Client: My target is the delta subunit of a bacterial 2-oxoglutarate ferredoxin oxidoreductase: MPKAVVLEKYCKSCRLCVDICPQKIMDISTRSNEKGYFVAACIDQEKCTGCTLCATVCPDVAIEVYK

The starting nanobody is: QVQLVESGGGLVQPGGSLRLSCAASGFTFEPLVMAWFRQAPGKEREGVSWLEIRNGITTYVDSVKDRFTISRHNANNTVYLQMNMLKPEDTAIYYCAAVAYSEYYYYGRLYFYWGQGTQVTVSS

Modelled complex:
């Protein structure tokens, strides 16, 4: 089952993963990390196709995609 | 400096085909992703197709799957969208987009670049 996981400590809220996702299932959450950034998250894992685009565009290498 | 220029739009009958082109120039670093988005009247702009430049992997939204094909000509950094079996609901302004590093960011910030768009109208 495909899954996209954001490593919260690395995320800087850039929104590139949100803008790129074909399923529109990435969004900025209300959780903040220790650096004060609101971290991105997948809001509907059942719709994830494992395409890896979010990981590709993340400048902070904060996203792991499992197929 | 960075320019994305779309071409190939127009008026076509339902069931017809069009091929859009996106000429990319001015990038210091090769884009990570090039993509097509579209915006129909009264709707939000939505992604249509994505091409990961280094690995060649393509992704499509379900509504265009098996009808649209994104491709790239390696020699001239041109990206295409072949649109077959066009439907009235495909009517929109189509935008080329790219995700790439800016030449002016010292800490490697990625940026979303947009073309000006080309109109596709599918009508009898």
């Amino acid at each position: 089952m495909p899954k996209a996981v954001v490593l919260e400590k690395y995320c800087k809220s850039c929104r590139l993963c949100v803008d790129i996702c074909p399923q529109k299932i990435m969004d900025i959450s209300t959780r903040s990390n220790e650096k004060g950034y609101f971290v991105a998250a997948c809001i509907d894992q059942e719709k994830c196709t494992g395409c890896t685009l979010c990981a590709t565009v993340c400048p902070d290498v904060a996203i792991e995609v499992y197929k | 400096q960075v320019q994305l220029v779309e071409s190939g739009g127009g008026l076509v009958q339902p069931g017809g085909s069009l091929r859009l082109s996106c000429a990319a120039s001015g990038f210091t670093f090769e884009p990570l992703v090039m993509a097509w988005f579209r915006q129909a009247p009264g709707k939000e702009r939505e992604g249509v197709s994505w091409l990961e430049i280094r690995n060649g992997i393509t992704t499509y939204v379900d509504s265009v799957k098996d009808r649209f094909t994104i491709s790239r000509h390696n020699a001239n950094n041109t990206v295409y969208l072949q649109m077959n079996m066009l439907k009235p609901e495909d009517t929109a302004i189509y935008y080329c987009a790219a995700v790439a590093y800016s030449e002016y960011y010292y800490y490697g910030r990625l940026y979303f670049y947009w073309g000006q768009g080309t109109q596709v109208t599918v009508s009898s």

How does it sit?

Consultant: All structures and binding changes here are computed predictions, not laboratory measurements. Numbering is sequential along each chain, not by an antibody scheme.

The nanobody covers a mostly helical, largely hydrophobic patch. In CDR1, L32 rests on target T56 and V33 on target L53. In CDR2, W50 lies against target I20, P22 and L53 and hydrogen-bonds to the I20 backbone. Binder E52 touches target L53 and hydrogen-bonds to T56, while binder T59 meets target P22 and L53. In CDR3, V99 contacts target V57, L110 reaches target L16, V57 and P59, and F112 covers target L16, D19 and I20.

Client: What does L32Y+W50Y do?

Consultant: Predicted binding is reduced, and the variant has no reliable placement. Tyrosine adds bulk at binder position 32 and may not reproduce tryptophan's packing and hydrogen bond at 50. Either substitution could be responsible.

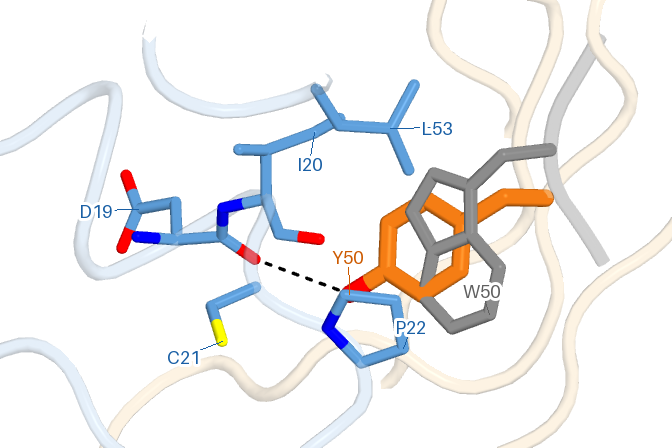
W50Y near target D19, I20, C21, P22 and L53, with the old side chain gray, the new one orange and target residues blue. In every panel, a dashed line is a polar contact in that particular model; the text counts only contacts that most of the models share.

Client: And L110A+F112H, in CDR3?

Consultant: That is a predicted loss, with uncertain docking. Both original side chains cover target L16 and its neighbors. Shrinking one and making the other polar plausibly weakens that cover, though their effects cannot be separated.

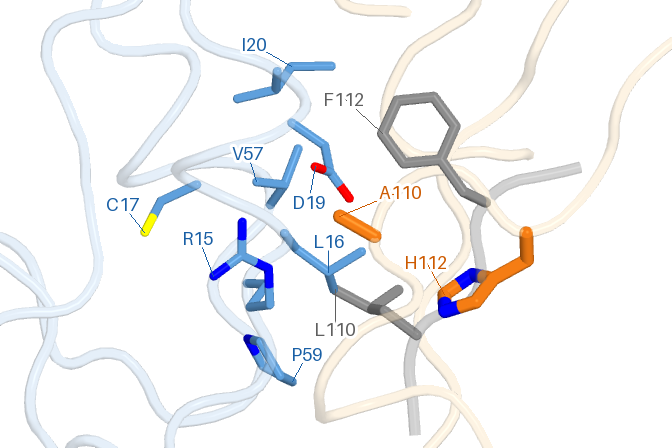
L110A+F112H laid onto the earlier pose, near target L16, D19, I20, V57 and P59.

Client: What about Y106E+G108D in the same loop?

Consultant: Predicted binding is improved, and this becomes the parent sequence. Binder position 106 has no steady target contact before or after, and 108 only grazes target P59 in both. The pair adds negative charge, but the contacts do not explain the gain.

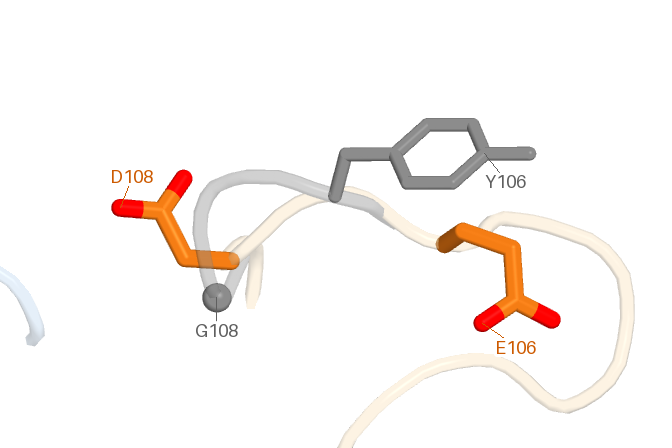
Y106E+G108D, with no target residue close enough to draw.

Client: How does W50E fare?

Consultant: It gives a large predicted loss, with no dependable pose. Glutamate probably cannot replace the broad indole ring over target I20, P22 and L53, and it lacks the ring's NH for donating a hydrogen bond.

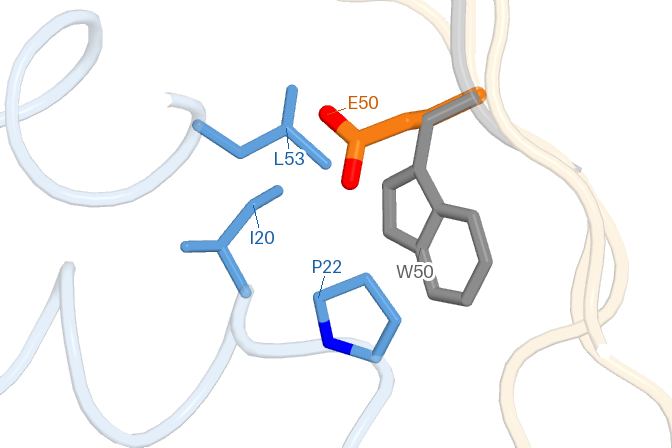
W50E laid onto the earlier pose, beside target I20, P22 and L53.

Client: And V99A?

Consultant: Predicted binding is sharply reduced, and placement becomes uncertain. The binder's valine sits against target V57, and alanine is probably too short to fill that space.

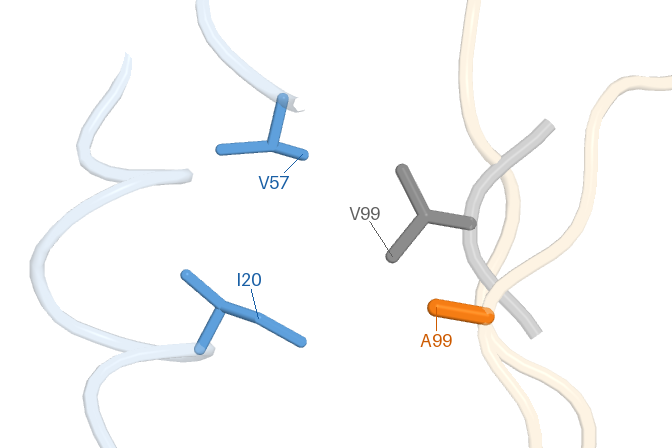
V99A beside target I20 and V57.

Client: What happens with F112P?

Consultant: A predicted loss follows, without a trustworthy pose. Proline removes the aromatic ring lying across target L16, D19 and I20, and its constrained backbone may also distort CDR3.

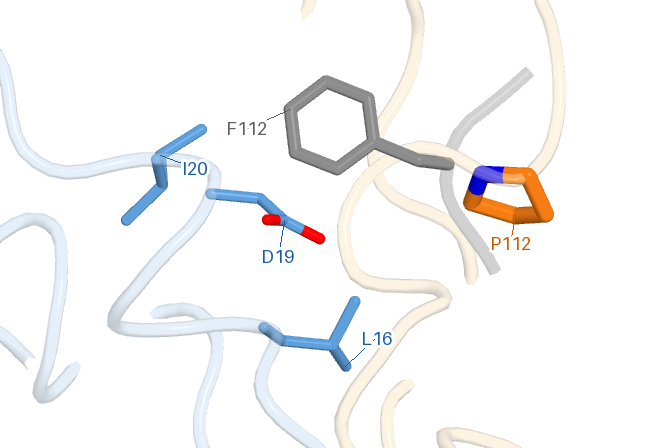
F112P laid onto the earlier pose, near target L16, D19 and I20.

Client: How about L110E+F112Y?

Consultant: The predicted loss is large, and docking is unresolved. In the parent sequence, L110 touches target V57 and P59, nonpolar partners that offer a carboxylate little. Tyrosine also adds a hydroxyl to the binder's ring at 112, so either change may contribute.

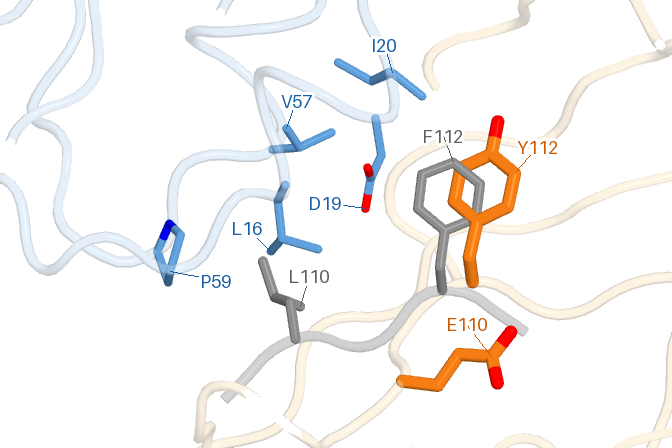
L110E+F112Y with target L16, D19, I20, V57 and P59.

Client: And D108G+F112Y?

Consultant: Predicted binding is greatly reduced, again with no reliable placement. This restores the binder's glycine at the interface edge, near target P59, while altering the more closely engaged ring at 112. The pair alone cannot show which matters.

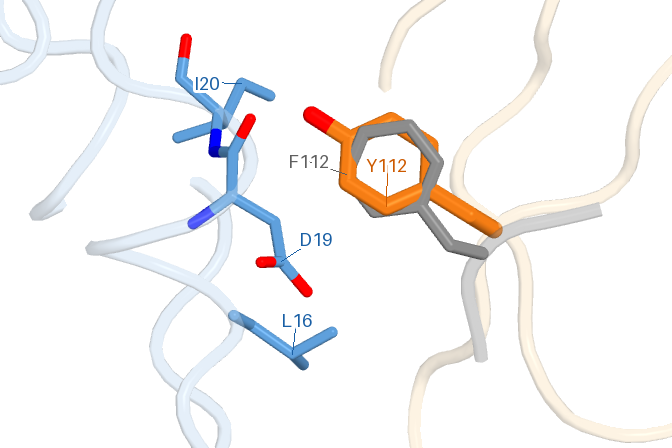
The F112Y substitution of this pair, near target L16, D19 and I20.

Client: What does F112Y do alone?

Consultant: It produces a large predicted loss by itself, so it could account for both preceding results. No clear pose emerges, but the hydroxyl may be crowded or poorly solvated where phenylalanine meets target L16, D19 and I20.

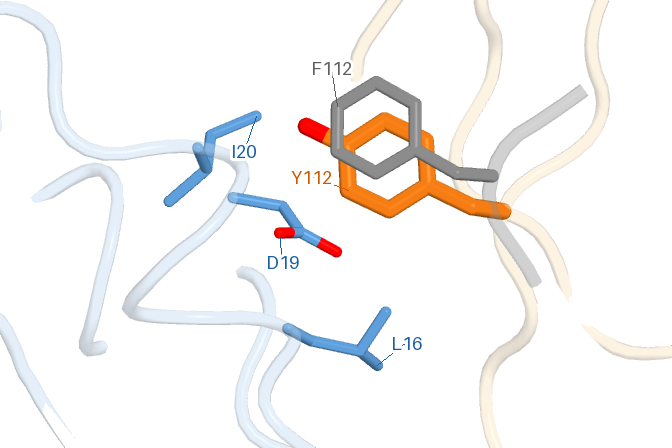
F112Y alone, beside target L16, D19 and I20.

Client: And F112M?

Consultant: This is a predicted gain, and M112 joins the parent sequence. Methionine keeps the contact with target D19 but gives up those with L16 and I20, so more packing is not the explanation. A flexible, nonpolar chain may simply fit here more easily than a ring.

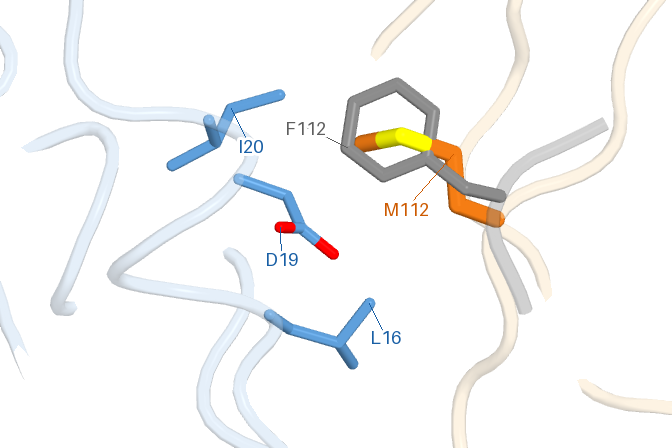
F112M beside target L16, D19 and I20.

Client: What about V33N, in CDR1?

Consultant: Predicted binding is strongly reduced, and the variant cannot be placed with confidence. Valine lies against target L53, where a polar amide would probably shed water without finding hydrogen-bond partners.

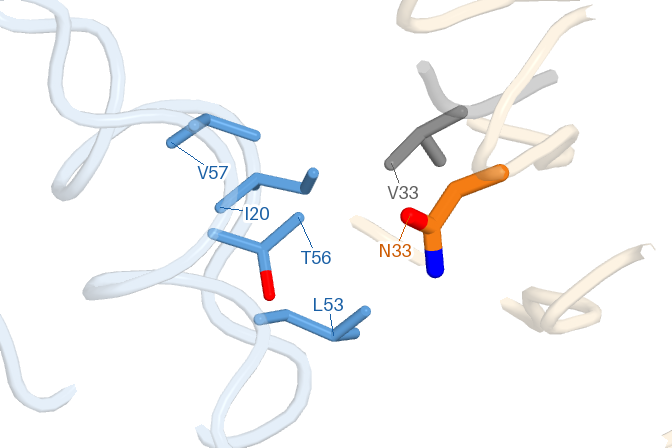
V33N among target I20, L53, T56 and V57.

Client: And T59V, in CDR2?

Consultant: Predicted binding is improved, so V59 is carried forward. It keeps threonine's contacts with target P22 and L53 and adds target C51. Exchanging a hydroxyl for a methyl preserves the branched shape and seems to suit this nonpolar surface.

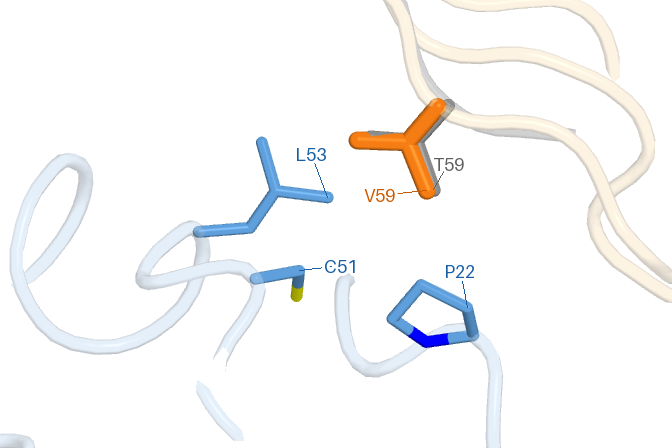
T59V with target P22, C51 and L53.

Client: How does L110A fare by itself?

Consultant: It brings a predicted gain and enters the parent sequence. Alanine keeps target P59 and lets go of target V57. Meanwhile binder V99 gains target L16 and binder Y101 gains target P59, suggesting that CDR3 settles differently around the smaller residue. That casts suspicion on F112H in the earlier pair, although the parent sequence has since changed.

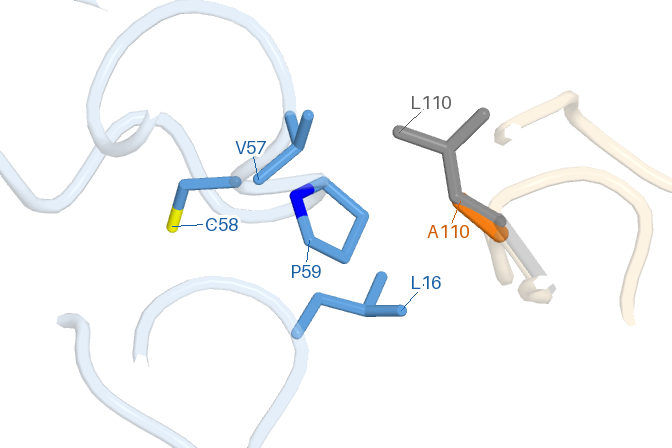
L110A near target L16, V57, C58 and P59.

Client: What does E52N do?

Consultant: Predicted binding is essentially unchanged, so the parent sequence stays. There, glutamate hydrogen-bonds to target T52 and T56 and rests against L53 and T56; asparagine retains only the T56 interactions. Binder V59 also loses target C51. New contacts may compensate: binder L32 meets target V57, and binder V33 meets target I20 and T56.

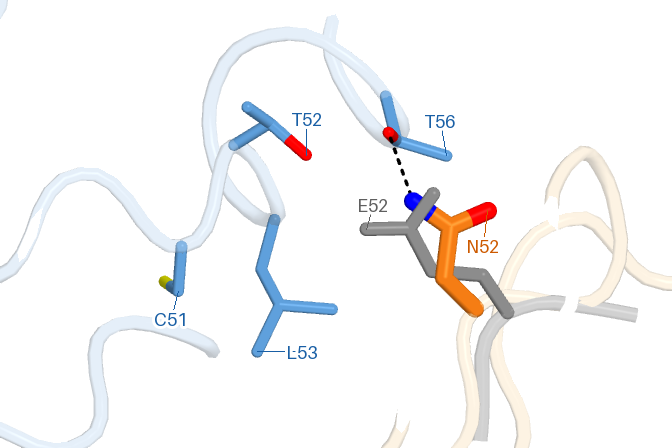
E52N beside target C51, T52, L53 and T56.

Client: And L32T+E52L?

Consultant: That variant shows a large predicted loss and no settled pose. Binder L32 only brushes target T56 and V57, whereas leucine at 52 cannot make glutamate's hydrogen bonds to the target threonines. E52L is thus the likelier cause, but it is not isolated.

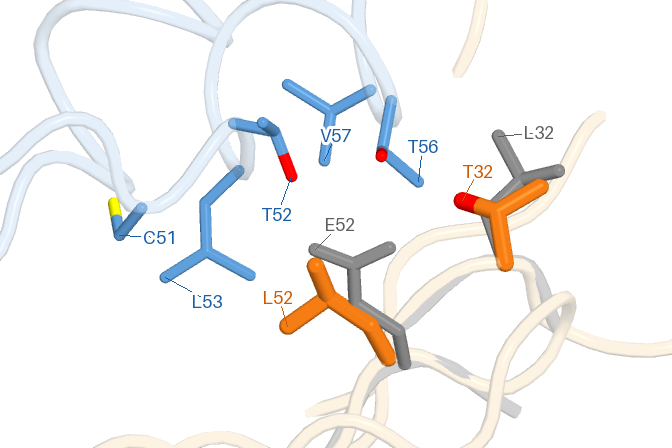
L32T+E52L laid onto the earlier pose, near target T52, L53, T56 and V57.

Client: What about E52D?

Consultant: Predicted binding is improved, and D52 is kept. Aspartate holds the hydrogen bond and packing with target T56 while releasing T52 and L53. Binder V33 gains target I20 and T56, and binder V59 loses target C51. Asparagine makes similar contacts without a gain, so the advantage may lie in combining shortness with negative charge.

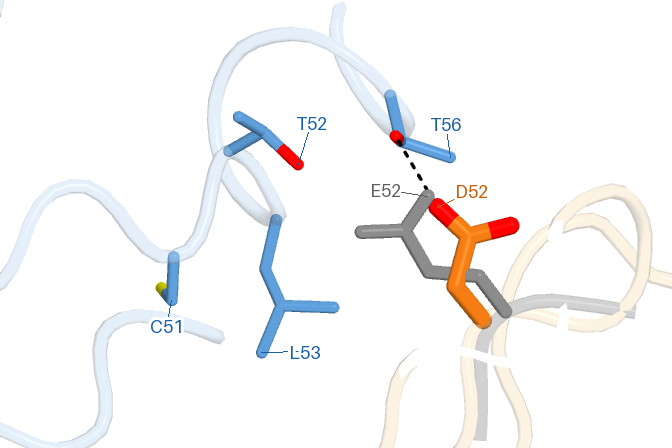
E52D beside target C51, T52, L53 and T56.

Client: And I57L+V99Y, across CDR2 and CDR3?

Consultant: The result is a large predicted loss. Binder residue 57 goes from skimming target C51 and T52 to lying against C51. Tyrosine at 99 keeps target V57 but trades L16 for I20. Binder V33 loses target T56 and binder A110 loses target P59, as though the bulky ring displaces its neighbors, though neither substitution is tested alone.

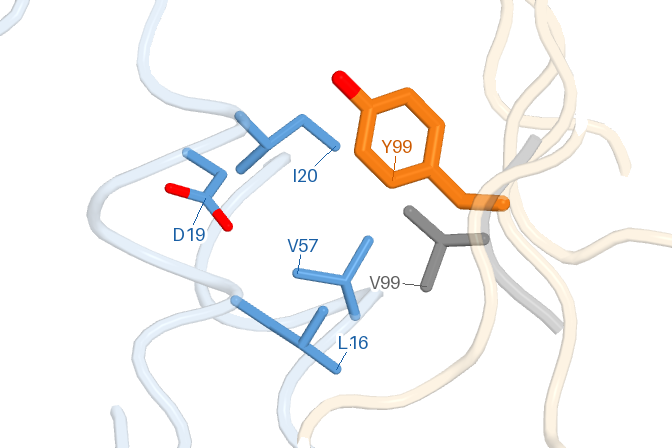
V99Y among target L16, D19, I20 and V57.

Client: Which design is best overall?

Consultant: The one carrying E52D+T59V+Y106E+G108D+L110A+F112M. Its predicted binding is greatly improved over the start, with a confidently modelled interface. Its sequence is: QVQLVESGGGLVQPGGSLRLSCAASGFTFEPLVMAWFRQAPGKEREGVSWLDIRNGITVYVDSVKDRFTISRHNANNTVYLQMNMLKPEDTAIYYCAAVAYSEYYEYDRAYMYWGQGTQVTVSS

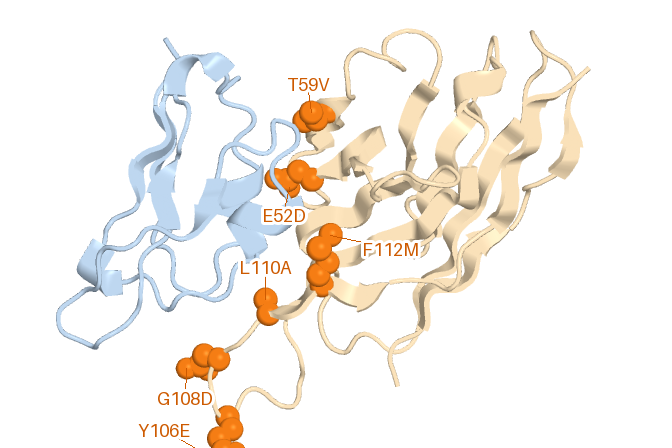
The final complex, with the target pale blue, the binder pale orange and side chains that differ from the start as orange spheres.

Client: What does this target want from a binder?

Consultant: The predictions favor a hydrophobic center: binder W50 over target I20, P22 and L53, with its backbone hydrogen bond; binder V33 against target I20, L53, T56 and V57; and binder V99 against target L16 and V57.

Around it, they favor a short acidic residue at 52 hydrogen-bonding to target T56, valine at 59 on target P22 and L53, and a small alanine at 110 beside target P59. Methionine at 112 and the acidic pair at 106 and 108 are also favored, though none is a main contact in the final interface.

They disfavor asparagine at 33, glutamate at 50, alanine at 99, and tyrosine or proline at 112. Bulk at 99 and a nonpolar residue at 52 also look risky, on evidence from paired substitutions only.